The target is a peptidase inhibitor of family I36 from Actinomycetes, possibly a single domain of the full protein. The site is a set of beta strands and their neighbouring loops, where hydrophobic side chains lie among glycines and acidic residues. The binder is an antibody Fv. All structures and binding effects described here come from computation, not from measurement.

Target sequence: MASLAIPACASGWLCLWEDANGGGRRLIFQSEGWQSLVPYGFERKTSSWRNNQPCSDAAILGDGAGGVLNLGDCAYGASMGSWDNRAVDVGA

Starting design: VH: EVQLVESGGGLVQPGGSLRLSCAASGFTIKNYNMNWVRQAPGKGLEWVANIRFFGDRTYYVDSVRGRFTISRDNAKNSLYLQMNSLRAEDTAVYYCARDEKRKKKDYGFYIGYWGQGTLVTVSS VL: DIQMTQSPSTLSASVGDRVTITCRASQSIHSNLAWYQQKPRKAPKLLIYKASSLQSGVPSRFSGSGSGTEFTLTISSLQPDDFATYYCQQDYITPQTFGGGTKVEIK

Co-folded model of the target and the binder:
């Protein structure tokens, strides 16, 4: 059973996980600007996220086809619904 | 001051085409995500299309996908909507709209500036 | 797509009344919600972003609250300039869908 606790993500970072509820491999991002997830082997693998950047800093995921998911500041997405395993790039 | 001025609306028969233009001033269009939003007479707002400044990626509502094309010309500081295969349900006022940009980030999806709109009527 | 349900569709009120408009999302959108005001034959105007942040130049009698799936726009003391139609919009996932609108009319 997946944990219900908010998974660890260091202050100032955006965290993406391969599995729901902060499970599996984790990537972390701090730099501004769009980046491809391909070099990290994470294209179409993100299933949960936590945006622990300052609470005025949104982040986004893109699907490569114009679709966007807005990762709200100071928020956690334990699952991603229609965006599960969809993201190919990230803007932190 | 930021201004968005739409043009190109008019009366057209079903199956026809129109090209809407939006002249932007007071900012550089290439640095912002741009939208078309429409409002049928007496109805609510419907988002239609978006072009993102990063990567020139586009997104369309399902009802117009394959028929409408959003584009921009950075040299003319202008946004366009090419509308083909028009249907009666496309009748609306079309607004050019700019997403609000938080500092230098591409992360605002709420609309800070709207044009006054241009009316498209699709009728036989 | 995220469905935005706005209520009431029409509201009659007098100058000075406290007015509350509700917007409900079909799934959590966290605080990714904006409110717009639209007067007849005019373009919409942004009032509130991020559920509760007041846009520059908007009177302080407007306020927004809520997170997750339930949101409210409140006008603390309705003024003659506030008779208009109000729309919520989620900005969490493309397409950024709007609520159906709430028309605030003179009682």
């Amino acid at each position: 059973m997946a944990s219900l606790a908010i998974p660890a993500c260091a202050s100032g970072w955006l965290c993406l996980w391969e599995d729901a509820n902060g499970g599996g491999r984790r990537l972390i991002f701090q730099s501004e600007g769009w980046q491809s997830l391909v070099p990290y082997g994470f294209e179409r693998k993100t299933s949960s996220w936590r945006n622990n950047q300052p609470c005025s800093d949104a982040a986004i995921l893109g699907d490569g086809a114009g679709g966007v998911l807005n990762l709200g500041d100071c928020a956690y997405g334990a699952s991603m619904g229609s965006w599960d395993n969809r993201a190919v790039d990230v803007g932190a | 001051e930021v201004q968005l001025v739409e043009s190109g609306g008019g009366l057209v028969q079903p199956g026809g085409s129109l090209r809407l233009s939006c002249a932007a001033s007071g900012f550089t269009i290439k640095n912002y995500n741009m939208n078309w939003v429409r409002q049928a007479p007496g109805k609510g707002l419907e988002w239609v299309a978006n072009i993102r400044f990063f990567g020139d990626r586009t997104y369309y509502v399902d009802s117009v996908r394959g028929r409408f094309t959003i584009s921009r010309d950075n040299a003319k500081n202008s946004l366009y909507l090419q509308m083909n295969s028009l249907r009666a349900e496309d009748t609306a006022v079309y607004y050019c709209a700019r997403d609000e940009k938080r500092k230098k980030k591409d992360y605002g999806f709420y609309i800070g500036y709207w044009g006054q709109g241009t009316l498209v009527t699709v009728s036989s | 797509d995220i469905q935005m349900t706005q209520s009431p569709s029409t509201l009659s009120a007098s100058v000075g009344d406290r007015v509350t408009i509700t917007c409900r999302a079909s799934q959590s959108i966290h605080s990714n919600l904006a409110w717009y005001q639209q007067k007849p034959r005019k373009a919409p105007k942004l009032l509130i972003y991020k559920a509760s942040s007041l846009q520059s130049g908007v009177p302080s009698r407007f306020s927004g609250s809520g997170s997750g799936t339930e949101f409210t726009l409140t006008i603390s003391s309705l003024q003659p300039d506030d008779f208009a139609t109000y729309y919520c919009q989620q900005d969490y996932i493309t397409p950024q869908t709007f609520g159906g609108g709430t028309k605030v009319e003179i009682k």

The prefixes H: and L: mark the antibody's heavy and light chains, and residues without a prefix belong to the target. Numbering runs sequentially along each chain. Every step modifies the current lead, which at first is the starting design.

Step 1 combines H:R57S, H:T58Y and L:I93F. In CDR-H2, H:Arg57 lies against Gly64 and forms a salt bridge with Asp89, while H:Thr58 grazes Ala65 and Gly66. In CDR-L3, L:Ile93 rests on Leu69 and Trp83. The variant is predicted to bind far worse. No reliable bound structure emerges, so the lost salt bridge and crowding by the new rings are only possible causes.

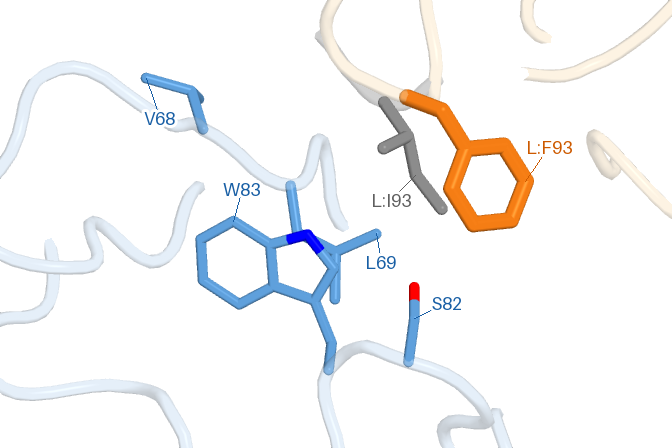
L:I93F is laid onto the earlier design's pose near Leu69 and Trp83, with the old side chain gray, the new one orange and target residues blue. Dashes in these pictures mark polar contacts in a single prediction; some don't hold up in repeat predictions, and the text doesn't count them.

Step 2 makes H:R52H, H:D106E and L:Y92K. H:Arg52 in CDR-H2 touches Val68, and H:Asp106 in CDR-H3 hydrogen-bonds to Trp34. L:Tyr92 in CDR-L3 covers Leu69 and Asn70, pairing its backbone with that of Asn70. Together the substitutions are predicted to impair binding greatly, and the new contacts are uncertain. Lysine may be a poor replacement for a ring beside Leu69, although its effect is not isolated.

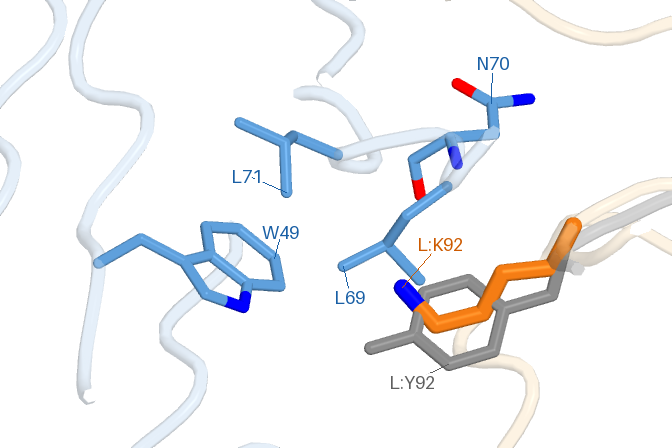
L:Y92K is overlaid on the earlier design's pose beside Trp49, Leu69 and Asn70.

Step 3 brings together H:R57H, L:Y92M and L:T94N. The first two replace the partner of Asp89 and the ring over Leu69 and Asn70. L:Thr94, also in CDR-L3, touches Val68 and hydrogen-bonds to its backbone through both main chain and side chain. By the model, this variant is much less likely to bind, and its position on the target is unresolved. Each substitution alters an existing contact, so any could be responsible.

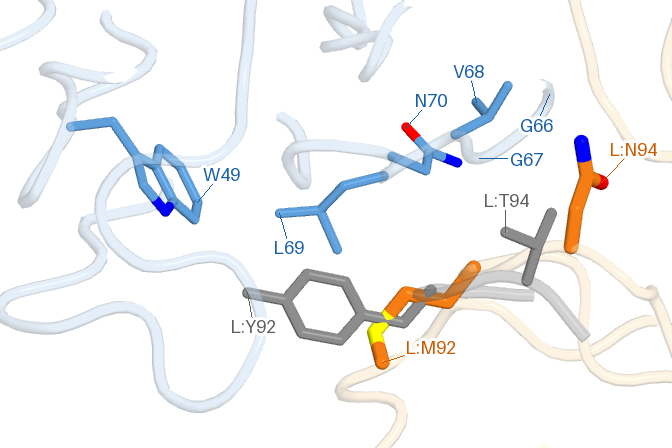
L:Y92M and L:T94N appear with Trp49 and the segment from Gly66 to Asn70.

Step 4 is H:F109Y, in CDR-H3, where the phenylalanine sits against Val68 and Asn70. The substitution is predicted to destabilize the complex. There is no dependable structure to inspect, but the only addition is a hydroxyl, which may lack room or be buried without a hydrogen-bond partner.

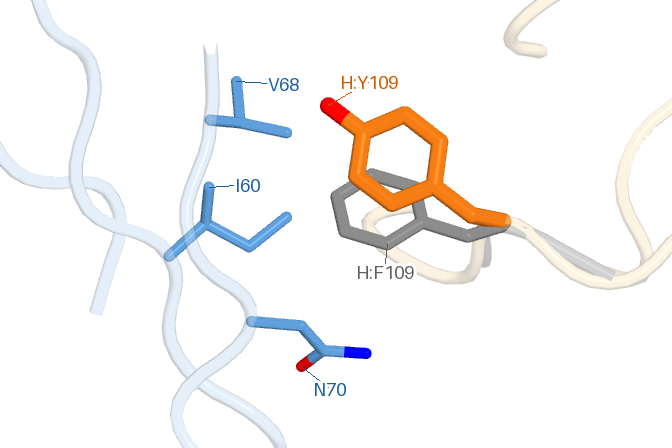
H:F109Y is shown with Ile60, Val68 and Asn70.

Step 5 introduces H:F54Y, L:N32S and L:K50T. H:Phe54 in CDR-H2 leans on Trp34, L:Asn32 in CDR-L1 hydrogen-bonds to Asn70, and L:Lys50 in CDR-L2 forms a salt bridge with Asp73. The result is predicted to bind better and becomes the current lead. H:Tyr54 stays on Trp34 and L:Ser32 keeps the bond to Asn70, while L:Thr50 makes no lasting contact. The lysine's salt bridge thus seems dispensable here, but the contacts do not reveal where the gain comes from.

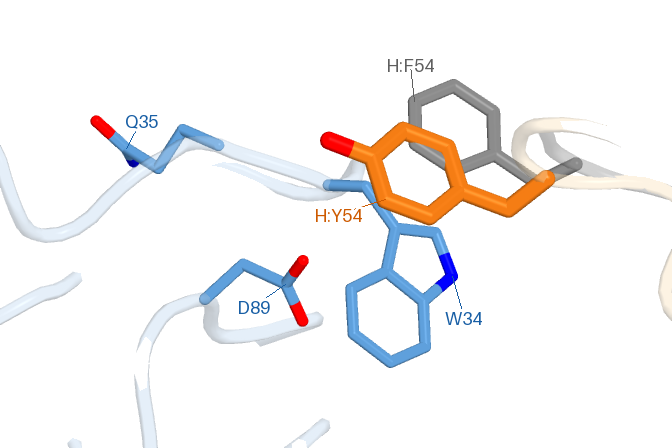
H:F54Y is shown beside Trp34, Gln35 and Asp89.

Step 6 applies H:T58Q, H:Y59T and H:K105Y. H:Thr58 only brushes Ala65 and Gly66, whereas its neighbour H:Tyr59 lies over Gly66 and Gly67. H:Lys105 in CDR-H3 contacts Glu32 and Asp57 and hydrogen-bonds to the Ala92 backbone. This set is predicted to impair binding severely, leaving no trustworthy arrangement of the complex. Plausible costs are the loss of a flat ring over the glycines and of a positive charge among acidic residues.

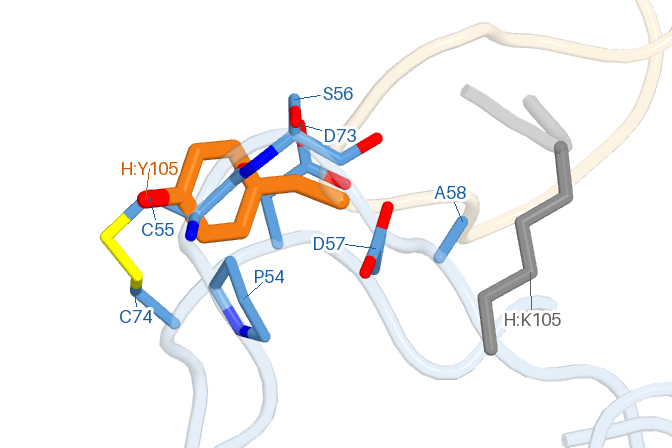
H:K105Y is placed on the earlier design's pose near Ser56, Asp57 and Asp73.

Step 7 tests L:S32H, replacing the serine that hydrogen-bonds to Asn70. The variant is less likely to bind, by the model. Yet histidine keeps that bond, presses against Asn70 and Gly72, and bonds to the Gly72 backbone, while H:Tyr107 gains a bond to the Gly91 backbone. These contacts do not explain the result, a reminder that added contacts need not help.

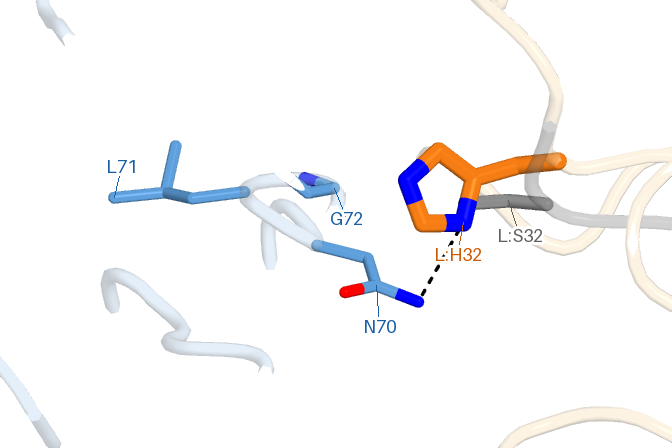
L:S32H is drawn with Asn70, Leu71 and Gly72.

Step 8 combines H:R52N, the reversion H:Y54F, and H:Y107Q. In the current lead, H:Arg52 touches Trp34 and Val68, H:Tyr54 touches Trp34, and H:Tyr107 in CDR-H3 nestles among Ala58, Ile60, Gly91 and Ala92. The combination is predicted to destabilize the complex greatly, and the new side chains cannot be placed with confidence. A polar glutamine may suit that nonpolar patch poorly, though the other substitutions could contribute.

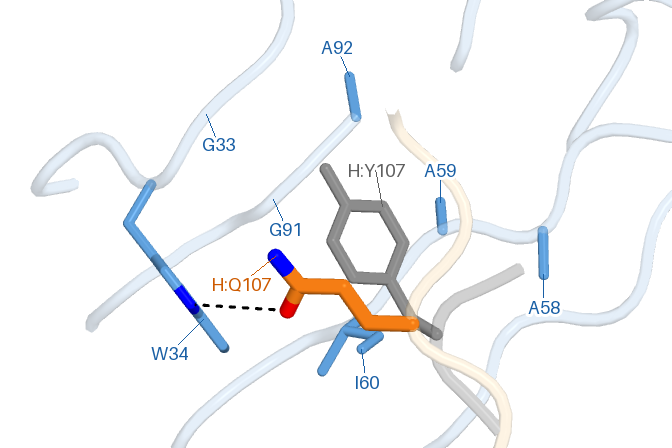
H:Y107Q is shown among Trp34, Ala58, Ile60, Gly91 and Ala92.

Step 9 makes H:Y107F alone, removing the hydroxyl from the ring on that same patch. Predicted binding is about the same, and the current lead keeps tyrosine. Phenylalanine retains Ile60, Gly91 and Ala92 and touches Trp34 in place of Ala58, which suggests that the hydroxyl adds little.

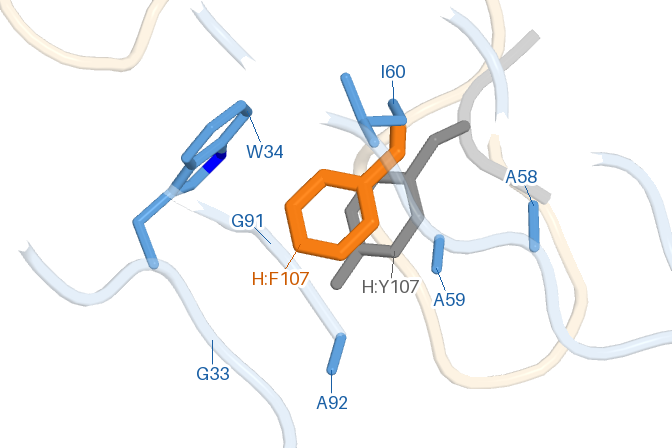
H:Y107F is seen with Trp34, Ile60, Gly91 and Ala92.

Step 10 is L:I93M, at the isoleucine that rests on Leu69 and Trp83. It is predicted to improve binding and is carried forward. Methionine touches the same residues, while elsewhere H:Lys105 loses contact with Glu32. An unbranched, flexible side chain may fit this hydrophobic surface more comfortably than a branched one.

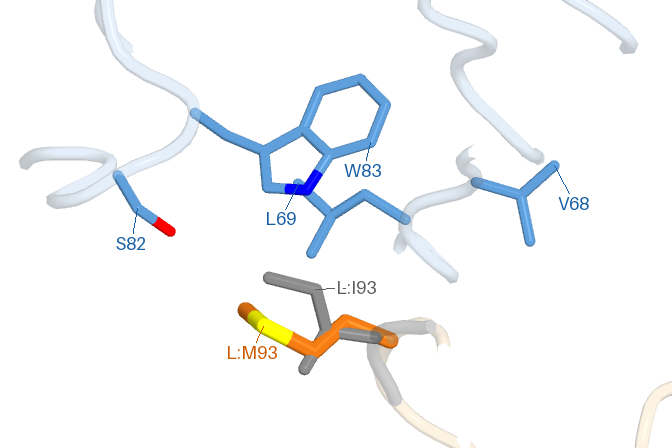
L:I93M is shown next to Val68, Leu69, Ser82 and Trp83.

Step 11 changes that methionine on Leu69 and Trp83 through L:M93L. The variant is predicted to bind worse, so methionine stays. Leucine keeps Leu69 but no longer reaches Trp83. Hydrophobicity alone therefore seems insufficient, and shape and reach probably matter too.

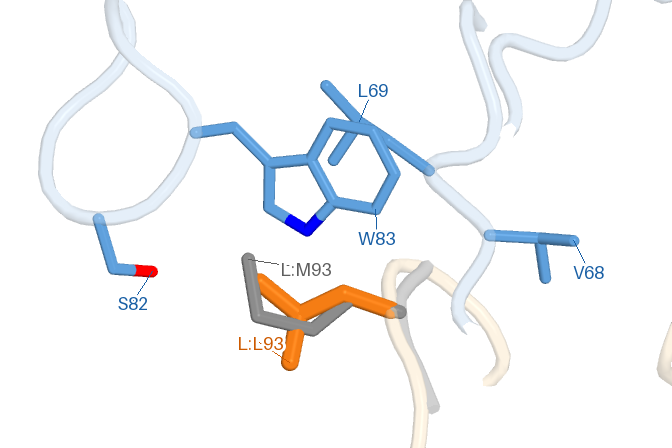
L:M93L is shown next to Leu69 and Trp83.

Step 12 makes H:Y54D, H:Y107S and L:S32G. At this stage H:Tyr54 lies on Trp34, H:Tyr107 contacts Ile60 and Gly91 and bonds to the latter's backbone, and L:Ser32 just skims Asn70. By the model, binding becomes far less likely. H:Asp54 and L:Gly32 hold no persistent contact, and H:Ser107 hardly reaches Ile60. Elsewhere, H:Lys105 leaves Asp57 and H:Phe109 leaves Ile60, while H:Lys103 meets Ser56 and L:Thr94 settles against Val68. Stripping away both rings probably removes important packing, but the individual effects cannot be separated.

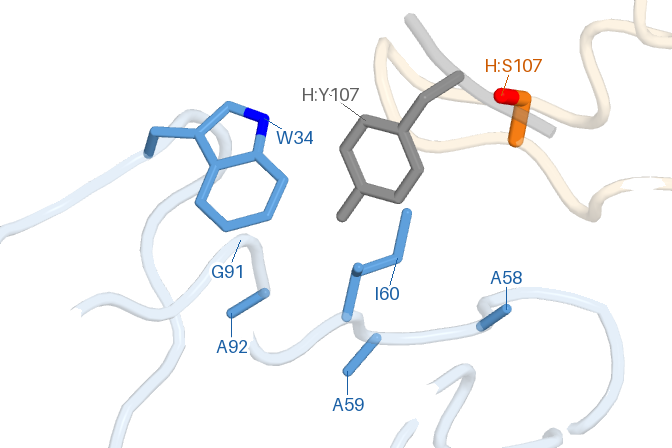
H:Y107S is drawn with Trp34, Ala58, Ile60 and Gly91.

Step 13 tests L:T94A, at the threonine whose main chain and hydroxyl both bond to the Val68 backbone. This single substitution is predicted to destabilize the complex severely, and no well-defined binding mode remains. Alanine could still pair through its backbone, so the likely loss is the threonine side chain, which may fasten CDR-L3 to the target strand. The asparagine of step 3, polar but differently shaped, may also be unable to do this.

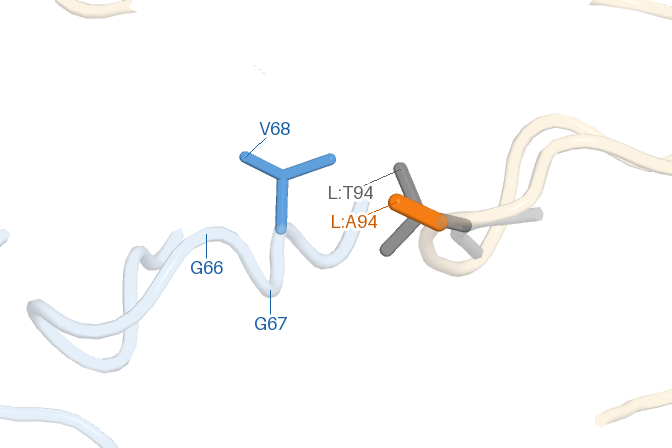
L:T94A appears beside Gly66, Gly67 and Val68.

Step 14 is H:R102N in CDR-H3, where the arginine now touches Ala58 and forms a salt bridge with Asp73. Predicted binding is essentially unchanged, and the arginine is retained. Asparagine instead hydrogen-bonds to the Ser56 backbone, so one polar interaction may compensate for the other.

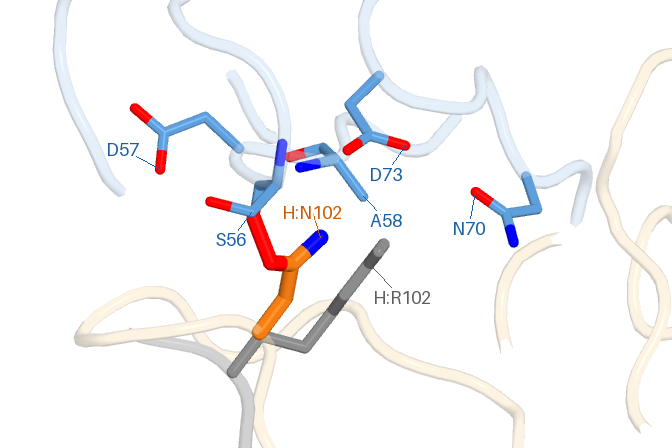
H:R102N is shown with Ser56, Ala58 and Asp73.

Step 15 makes H:K104H in the same loop, at a lysine lying against Asp57. The variant is predicted to bind about as well as the current lead and is not adopted. Histidine keeps the contact and adds a hydrogen bond to Asp57, perhaps only offsetting a weaker charge attraction.

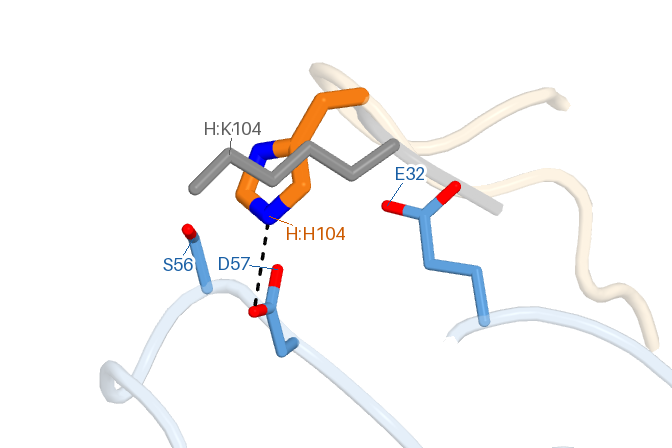
H:K104H is seen near Glu32, Ser56 and Asp57.

Step 16 introduces H:Y59F, at the ring covering Gly66 and Gly67. The substitution is predicted to stabilize the complex and joins the current lead. Phenylalanine covers the same glycines, so the ring appears sufficient, and dropping the hydroxyl may reduce the cost of shedding water. CDR-H3 also adjusts, which may contribute: H:Lys103 meets Ser56, H:Lys105 regains Glu32 and trades simple contact with Asp57 for a salt bridge, and H:Phe109 loses Ile60.

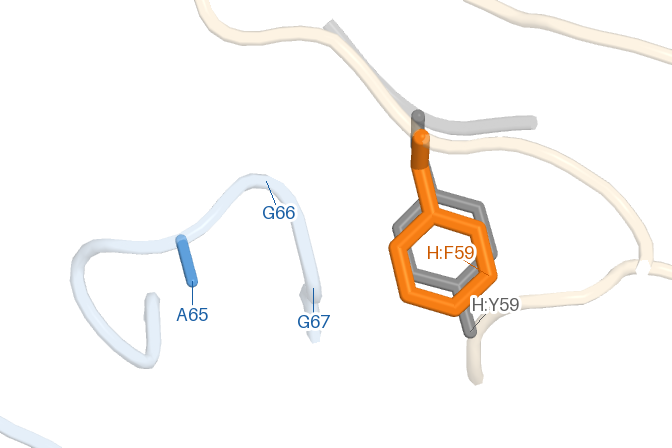
H:Y59F is drawn beside Ala65, Gly66 and Gly67.

Step 17 tests H:Y107V. The tyrosine now contacts Trp34, Ala58, Ala59, Ile60, Gly91 and Ala92, with hydrogen bonds to the backbones of Gly33 and Ala92. Valine is predicted to impair binding and is not kept. It reaches only Ala58 and Ile60, and although H:Phe109 regains Ile60, H:Lys105 loses a bond to the Ala58 backbone. Since phenylalanine is tolerated in step 9, the missing ring is the likelier cause than the missing hydroxyl.

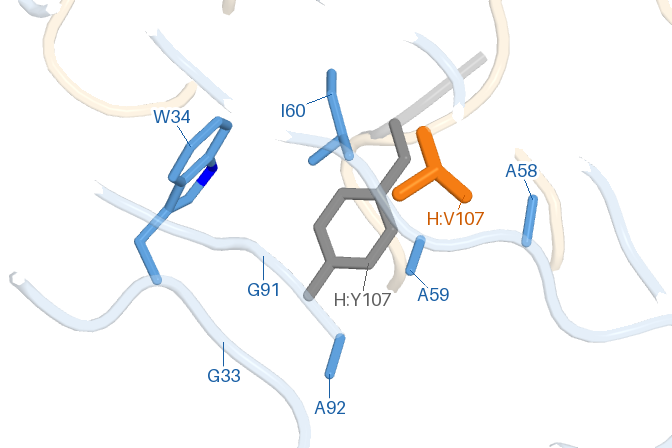
H:Y107V is shown among Gly33, Trp34, Ala58, Ile60 and Ala92.

The best design overall is that of step 16, which carries H:F54Y, H:Y59F, L:N32S, L:K50T and L:I93M. It is predicted to bind far better than the starting design, and its interface is modelled with confidence.

Final design: VH: EVQLVESGGGLVQPGGSLRLSCAASGFTIKNYNMNWVRQAPGKGLEWVANIRFYGDRTFYVDSVRGRFTISRDNAKNSLYLQMNSLRAEDTAVYYCARDEKRKKKDYGFYIGYWGQGTLVTVSS VL: DIQMTQSPSTLSASVGDRVTITCRASQSIHSSLAWYQQKPRKAPKLLIYTASSLQSGVPSRFSGSGSGTEFTLTISSLQPDDFATYYCQQDYMTPQTFGGGTKVEIK

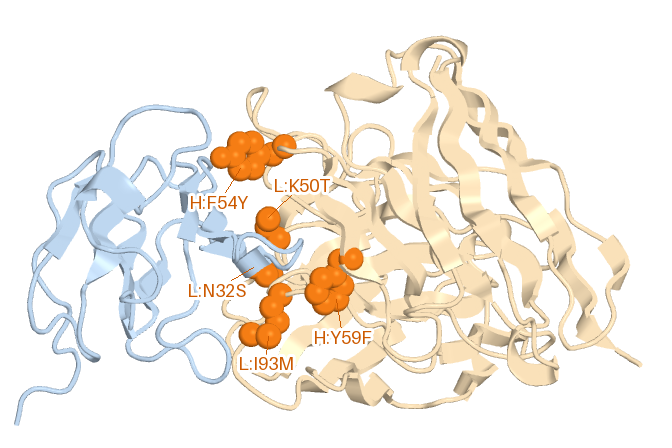
The final complex is shown with the target pale blue, the binder pale orange and the side chains that differ from the start as orange spheres.

Against this target, the predictions favor a CDR-L3 that hydrogen-bonds along the strand from Val68 to Asn70 through the backbones of L:Asp91, L:Tyr92 and L:Thr94. Threonine's side chain appears especially important, and methionine at L:93 is preferred to isoleucine or leucine for spanning Leu69 and Trp83.

On the heavy chain they favor aromatic rings: tyrosine or phenylalanine at H:107 for the patch around Ile60, and phenylalanine over tyrosine both at H:59, on the glycines, and at H:109, against Val68 and Asn70. H:Tyr54 lies on Trp34, though its benefit is never isolated. Around these rings, H:Arg57, H:Arg102 and H:Lys105 pair with Asp89, Asp73 and Asp57, and positions H:102 and H:104 tolerate the polar alternatives tried.

The predictions argue against alanine at L:94, valine at H:107 and histidine in place of serine at L:32. With less certainty about the individual causes, they also disfavor combinations that replace interface rings with non-aromatic side chains or remove H:Arg52, H:Arg57 or H:Lys105.